# Shaping a minibinder against a Nitrospirillum acetyltransferase

A proline sits in a loop just past the end of a helix on our target, a GNAT superfamily N-acetyltransferase from Nitrospirillum. The starting design, a 77-residue minibinder with three helices, meets this proline with its first two helices and lays its third along the target's helix.

Target sequence: MIRDAIPDDFPKLSAMADRFIKAARWGIDPDPETITRTLTYLSASPDGALRVLVSDSGLPVGMAGGVLFPCIFNASHRIGQEAFVWVDPSYRGQGVALFRDLERELITKGAQTVIMANTMEIRPEAVGMLFRRMGYRPAETHYIKST

Starting binder: EEFLRFLRRFLRKGDDSVFDRQMSRLRRMREAIRRAVRKGLLSPKRAKIQWKTIDEVARDLYRAYMEVKKERERRRR

Predicted starting complex, target first:
Amino acid sequence: MIRDAIPDDFPKLSAMADRFIKAARWGIDPDPETITRTLTYLSASPDGALRVLVSDSGLPVGMAGGVLFPCIFNASHRIGQEAFVWVDPSYRGQGVALFRDLERELITKGAQTVIMANTMEIRPEAVGMLFRRMGYRPAETHYIKST
Amino acid sequence: EEFLRFLRRFLRKGDDSVFDRQMSRLRRMREAIRRAVRKGLLSPKRAKIQWKTIDEVARDLYRAYMEVKKERERRRR
């Protein structure tokens, strides 16, 4: 089951965010207060989305976050961008539904273009194939450098 | 300004209910925070961060709503 996040979820969602940033291997230390503020903003703002994958026992086992903003080259064009998708390893078979749910949510909130990203550390080939089946095409590559 | 464009889309349809529904949702989130703290499911420190963030969203939403209403009144004159 996939639903909007509620305040009760946040201890578990914060733990997932910590696991996400560590799995991404970007060299960035997670900050619990920043994570709480970010997840709350995504949940509360009409320009944010925070969706939760819930197990049969009712526990949060995955989350998807997205943001909406105007295109920098055309402010009348709304972009919906996936910020993160995390599914706990034993529930990875349900990741497809979570990506599709986030896309639907961003479109419902007015996205005219939806951008999805995969991380190089989390099954990039499989997630890339999913995106192509969902109708996405590759658009850009991001490079990261620690200073 | 981009938030104002979003609200104008909804308010131009002559329906202040979009603003009312968003504010009601934020109020329900605040109530859920208080309940979670009483049940021991959410620490007071985390709840305070959530509450402050929701207050910021509510303030921004209200400001945008008021700008749209001022614009509609100028057009009627």

The proline is the target's P46. Each trial makes substitutions in the incumbent, the best binder so far, and is compared with it. Every structure here, and every gain, loss or tie, is a computed estimate rather than a measurement.

## 1. Leucines in helix 3

What happens if the binder takes I49→L and Q50→L? It is predicted to bind far more weakly. In the incumbent, I49 rests on the target's E33, T36 and R37, and Q50 on the target's F10 and T40. The variant cannot be placed reliably, so contacts do not tell us which leucine is responsible.

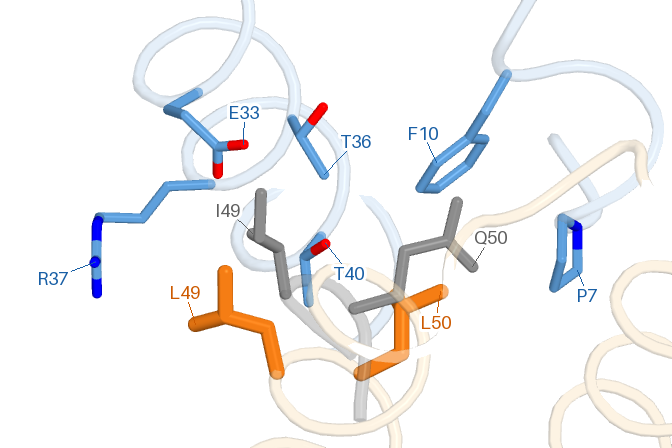
I49→L and Q50→L near target F10, E33, T36, R37 and T40, with old side chains gray, new ones orange and target residues blue. In every panel, a dashed line is a polar contact in that particular model; the description keeps to bonds found in a majority of the models.

## 2. An isoleucine and a charge reversal

How about Q22→I in helix 2 with E56→K in helix 3? The predicted effect is negative, and the binding arrangement becomes uncertain. Binder Q22 normally touches target P46, while E56 forms a salt bridge with target R37. Lysine would replace that attraction with repulsion, a plausible cost, though either substitution could contribute.

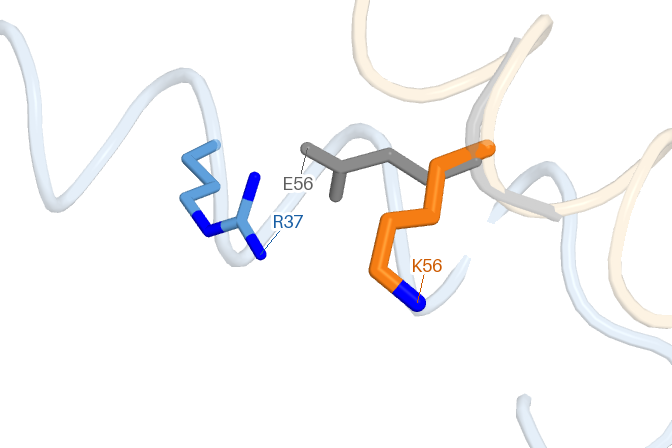
E56→K beside target R37, with the variant laid onto the incumbent's pose.

## 3. Polar residues at 6 and 29

What follows from F6→K in helix 1 and M29→S in helix 2? By the model, the variant is much less likely to bind. Binder F6 covers the target's P46 and R78, and M29 covers its S43 and A44. Polar replacements probably sacrifice that nonpolar packing, although there is no trustworthy complex to inspect.

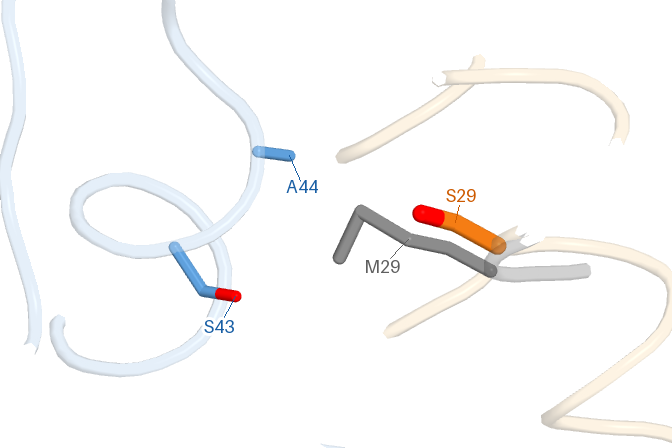
M29→S beside target S43 and A44.

## 4. Smaller residues at 3 and 50

Suppose we trim helices 1 and 3 with F3→G and Q50→A? The variant comes out far ahead in the prediction and becomes the incumbent.

Glycine gives up F3's contact with target P46, while alanine keeps target T40 and leaves target F10. The backbone of binder L4 gains a hydrogen bond to target D47, and F6 reaches the target's K109 and G110, although binder R46 loses its hydrogen bonds to the target's S14 and T36. Less bulk may let the helices settle better, but neither substitution can claim the credit alone.

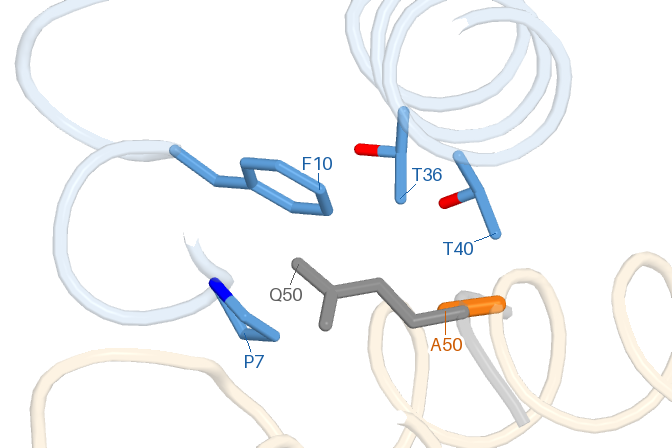
Q50→A among target P7, F10, T36 and T40.

## 5. Arginine at 3, valine at 53

Where do G3→R and, in helix 3, T53→V take us? The design is predicted to bind more tightly, and both are kept.

Binder R3 hydrogen-bonds to target Y41 and lies against both that ring and target D47, whose negative charge suits it. Valine swaps threonine's hydroxyl for a methyl, retaining the target's T40 and Y41 and adding its R37. Helix 1 also changes partners: F6 trades the target's K109 and G110 for its D47 and L68, binder L7 meets target P46, and L4's hydrogen bond disappears.

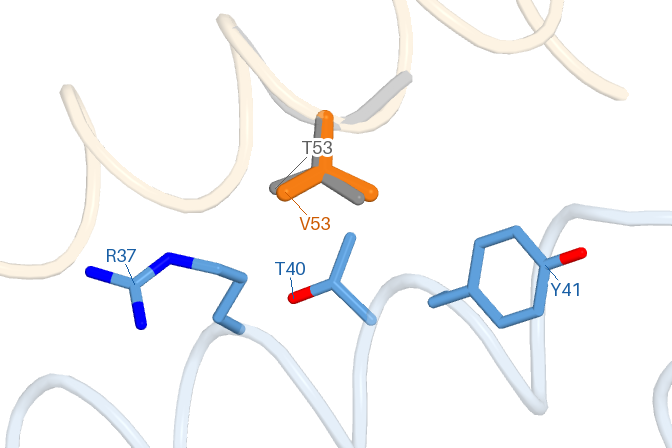
T53→V against target R37, T40 and Y41.

## 6. Neighbours in helix 2

What do R25→K and L26→Y do together? Predicted affinity is about unchanged, so the incumbent stays. Binder Y26 and Q22 gain hydrogen bonds to the backbone of target A44. However, K25 bonds only to target S43, where arginine also reaches A44, and binder M29 and L61 lose touch with target T40 and P46, respectively. These changes may simply cancel.

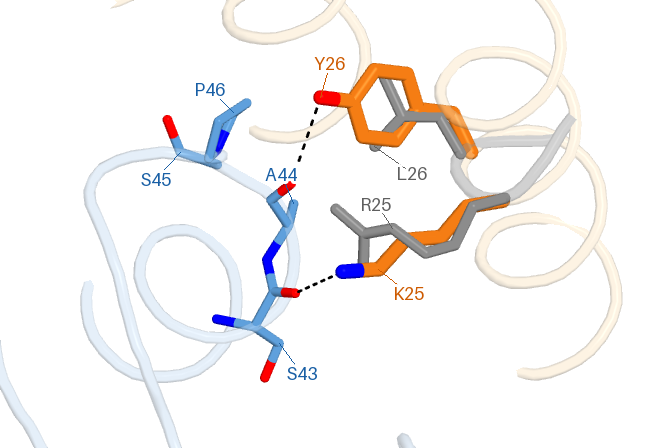
R25→K and L26→Y alongside target S43 through P46.

## 7. Valine at 32, methionine at 49

How does the binder fare with A32→V in helix 2 and I49→M? The pair is expected to reduce affinity sharply. Valine touches target P7 just as alanine does, but methionine keeps only target R37, abandoning its E33 and T36. Binder M29 and L41 also part from target T40 and D8, respectively. Isoleucine's compact, branched shape may fit this helix better than a flexible chain.

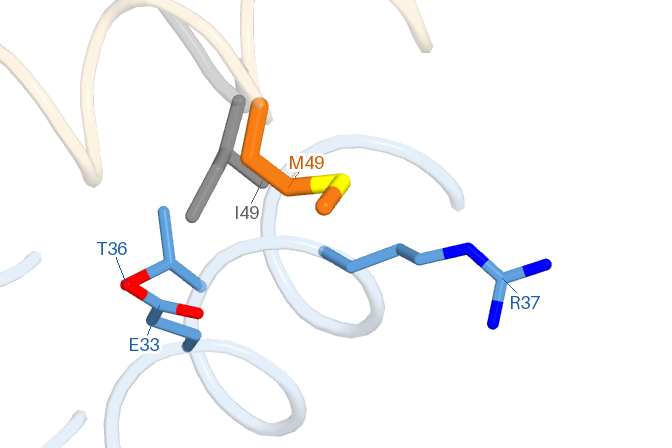
I49→M facing target E33, T36 and R37.

## 8. From helix 2 into helix 3

What if I33→Q, L42→V, I49→Y and A50→H arrive at once? The predicted effect is strongly negative, with no dependable placement on the target. Glutamine makes the contact with target P7 polar, and valine shortens a loop residue that only grazes the target. Rings at 49 and 50 may crowd the target's helix, but the causes cannot be separated.

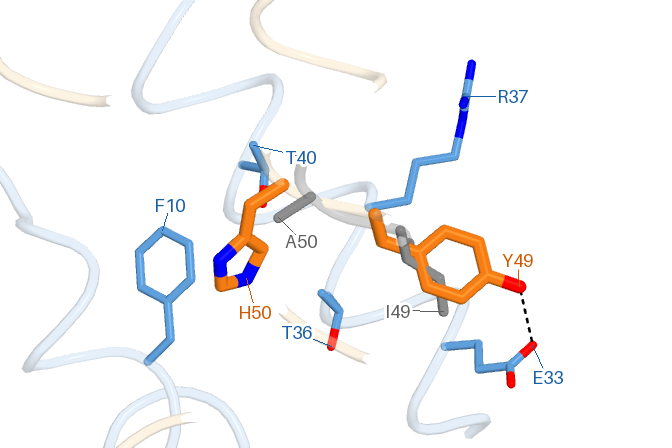
I49→Y and A50→H near target F10, E33, T36, R37 and T40.

## 9. Phenylalanine at 6 or 61

What comes of removing a ring with F6→A and adding one in helix 3 with L61→F? The variant comes out behind in the prediction. Binder F6 nestles against the target's D47, L68 and R78, whereas alanine merely skims the area. Position 61 touches target P46 either way, making the lost ring the likelier cause.

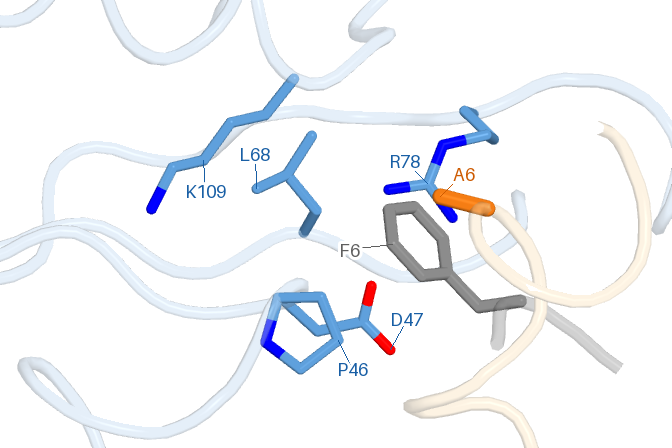
F6→A amid target P46, D47, L68, R78 and K109.

## 10. Methionine at 6, asparagine at 46

And F6→M, paired with R46→N in helix 3? The prediction is essentially a tie, and neither is kept. Methionine retains the target's L68 and R78 and reaches its F69 and P70, suggesting that a sizeable nonpolar chain can stand in for the ring. Binder position 46 only brushes target T36 before and after.

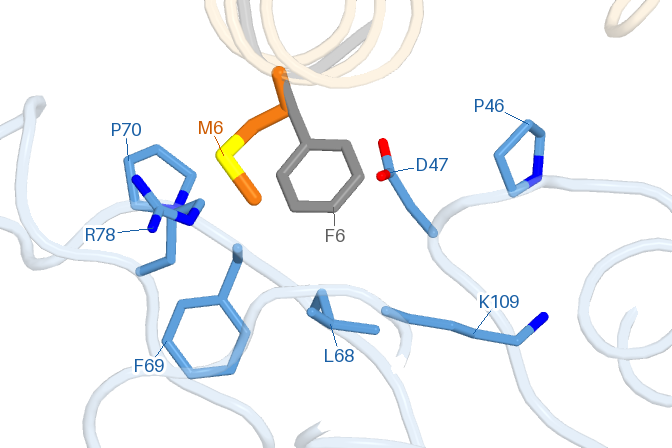
F6→M with target D47, L68, F69, P70 and R78.

## 11. Across helices 1 and 2

What happens when R25→K and L26→Y return with E2→D and A36→L? The set is expected to enhance affinity, and all of it is carried forward.

Binder K25 and Y26 repeat their backbone hydrogen bonds, and D2 stays on target P70. Leucine lies against the target's P7 and D8, where alanine hardly reaches D8. Binder K13 gains a hydrogen bond to the backbone of target T108, F6 adds target P46, and M29 trades target T40 for P7, while binder K39 and L41 lose target D8. Since the pair at 25 and 26 is neutral alone, the gain seems to need the other substitutions, perhaps chiefly leucine's longer reach.

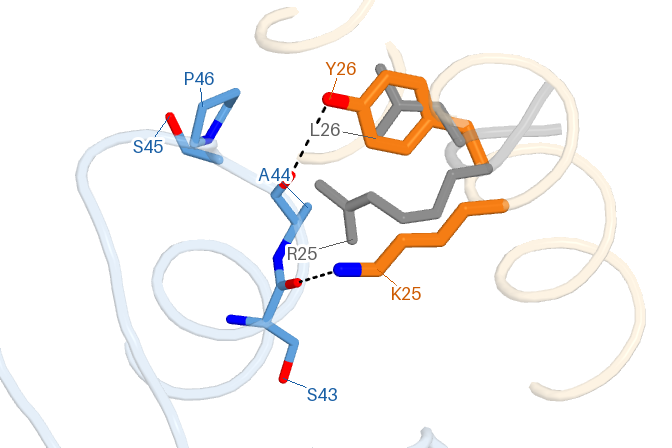
R25→K and L26→Y next to target S43, A44, S45 and P46.

## 12. Charges in helix 1

What is the effect of removing charges with D2→A and R9→M? The model finds binding about equally likely, and the incumbent stands. Alanine still touches target P70. Methionine remains against target R78 and ends a close approach of positive charges. The contacts do not explain why that relief brings no net gain.

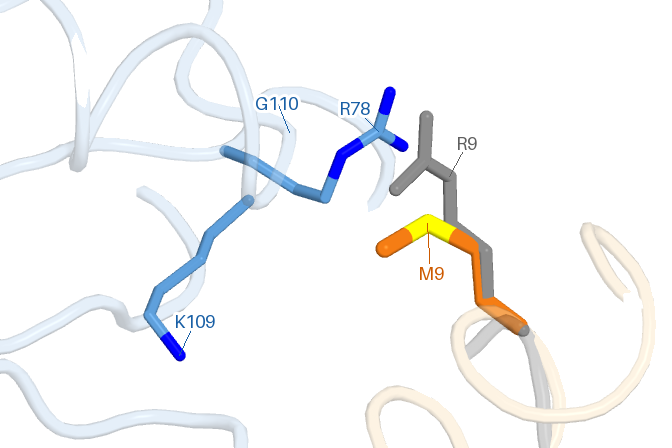
R9→M near target R78, K109 and G110.

## 13. Alanine at 3, lysine at 29

How do R3→A and M29→K play out? Binding is predicted to be much weaker, and no convincing complex emerges. Alanine cannot supply R3's hydrogen bonds to the target's Y41 and S45, or its salt bridge with target D47. Lysine brings a charge where M29 covers the target's uncharged P7, S43 and A44. Either could be costly.

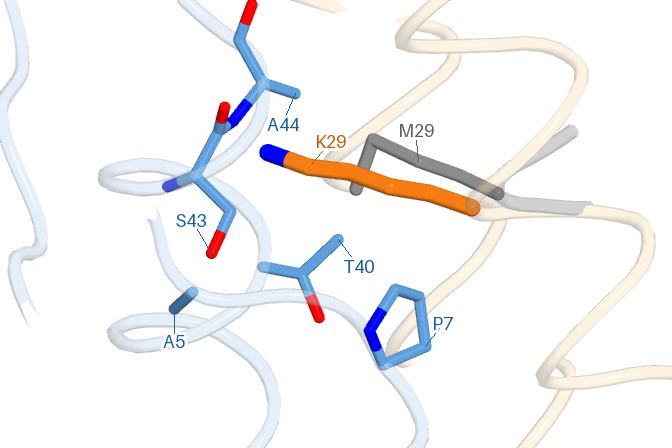
M29→K near target P7, T40, S43 and A44, with the variant laid onto the incumbent's pose.

## 14. Substitutions in every helix

What should we expect from F6→K, R34→F, L36→A and K45→A? The variant falls far behind in the prediction, its position on the target unresolved. Binder R34 has no lasting target contact, but the other substitutions remove F6's ring, L36's bulk against target P7 and D8, and K45's salt bridge with target E33. As in trial 3, lysine at 6 is a suspect that is not tested alone.

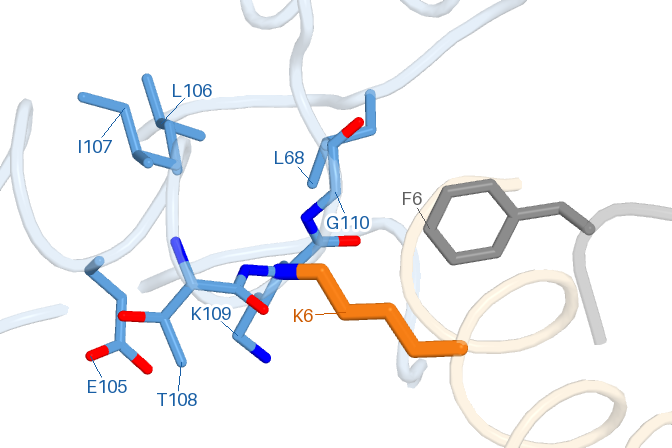
F6→K with target L68 and E105 through G110, the variant overlaid on the incumbent's pose.

## 15. Isoleucine at 25, tryptophan at 50

How does the site receive K25→I and A50→W? By the model, binding becomes far less likely, and no reliable fit is found. Isoleucine's side chain cannot make K25's hydrogen bond to the backbone of target S43. Tryptophan probably overfills alanine's space against target T40, consistent with the variants carrying leucine or histidine there.

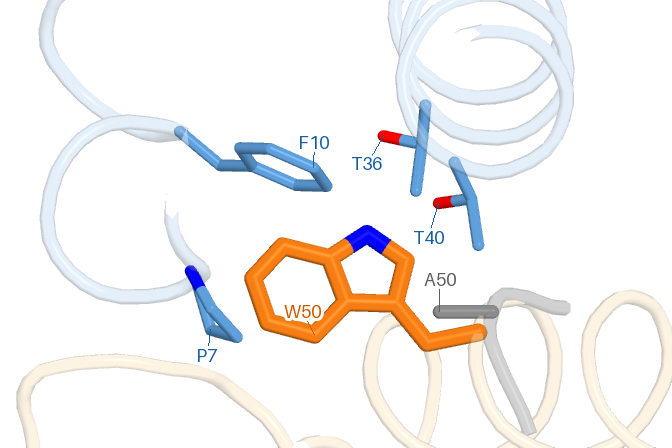
A50→W among target P7, F10, T36 and T40.

## 16. Alanine at 45, leucine at 57

What about K45→A and V57→L, both in helix 3? They are expected to reduce affinity. Alanine forfeits the salt bridge with target E33. Leucine keeps valine's partners, the target's Y41, A44 and S45, but binder F6 and K13 lose target L68 and T108, respectively. A hydrogen bond gained between binder Q22 and the backbone of target A44 apparently does not compensate.

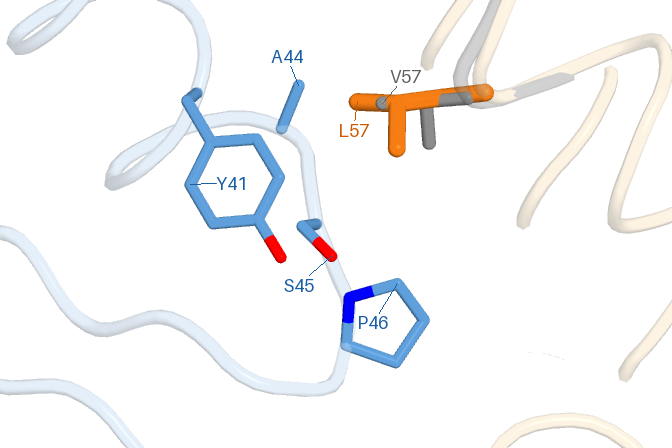
V57→L against target Y41, A44, S45 and P46.

## 17. Glutamine at 45, valine at 49

Where do K45→Q and I49→V leave the design? The predicted effect is roughly neutral, so the incumbent remains. Glutamine replaces the salt bridge to target E33 with a hydrogen bond, suggesting that a polar partner suffices. Valine, branched near the backbone like isoleucine, preserves the contacts with the target's E33 and R37.

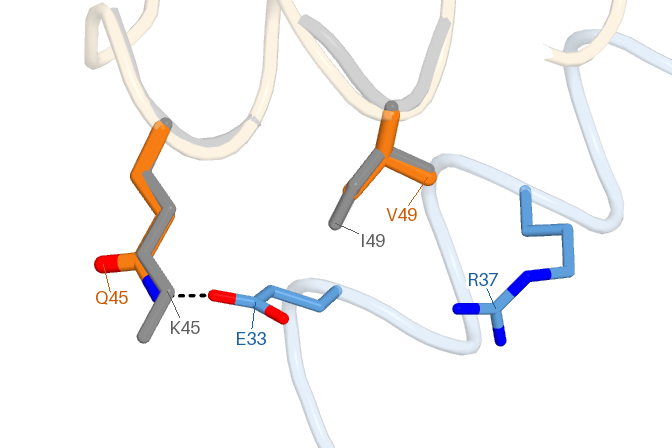
I49→V and K45→Q opposite target E33 and R37.

## 18. Positions 5, 22, 49 and 57

What results from R5→K, Q22→N, I49→M and V57→K? The variant is predicted to bind far more weakly. The binder shifts, and positions 5 and 22 lose their faint contacts. Methionine loses target R37, lysine at 57 loses target A44, and helix 1 gives up contacts with the target's L68, R78 and T108. A long, charged chain in valine's place may contribute, as may methionine at 49.

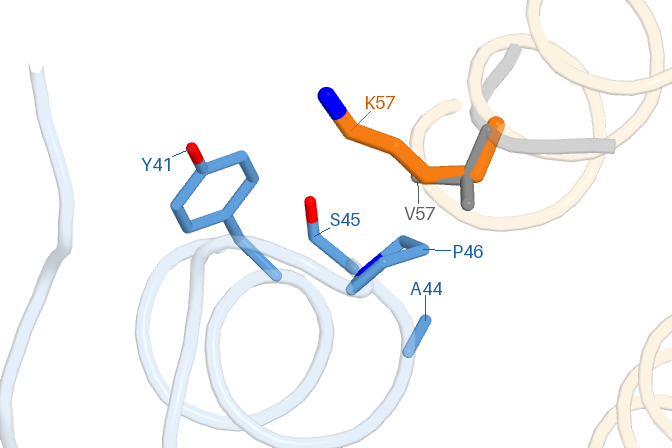
V57→K beside target Y41, A44, S45 and P46.

## The resulting design

The best design is that of trial 11, which comes out far ahead of the start in the prediction. It carries E2→D, F3→R, R25→K, L26→Y, A36→L, Q50→A and T53→V.

Final binder: EDRLRFLRRFLRKGDDSVFDRQMSKYRRMREAIRRLVRKGLLSPKRAKIAWKVIDEVARDLYRAYMEVKKERERRRR

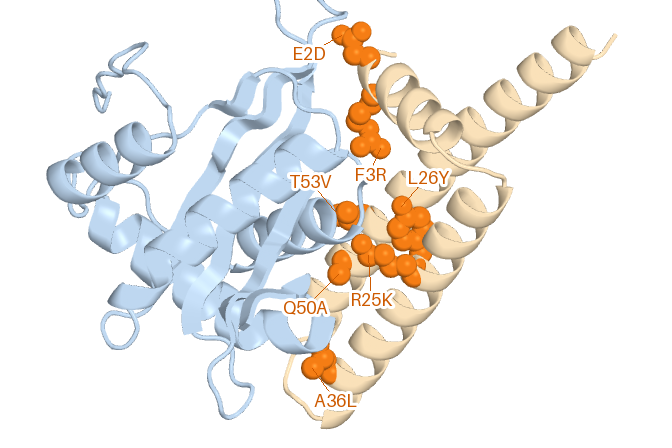
The whole final complex, with the target pale blue, the binder pale orange and side chains that differ from the start as orange spheres.

## What does this target want?

Because substitutions always come in groups here, each positional preference is an inference. Along the target's helix from E33 to A44, the predictions favor compact binder side chains: isoleucine or valine at 49, alanine at 50, and valine at 53 and 57. Binder position 45 does best with a polar partner for target E33, such as lysine or glutamine.

Around the target's P46 loop, they favor arginine at binder position 3, reaching target Y41 and D47, and phenylalanine or methionine at 6, against target L68 and R78. In helix 2, the favored design covers target P7 with nonpolar M29 and L36, while K25 and Y26 hydrogen-bond to the backbone of target S43 and A44.

The predictions argue against bulk at binder position 50, against leucine, methionine or tyrosine at 49, and against alanine at 6 or 45. They also disfavor variants that put lysine or serine in place of the packing residue at 29, lysine at 6 or 57, or a positive charge at 56, opposite the target's R37.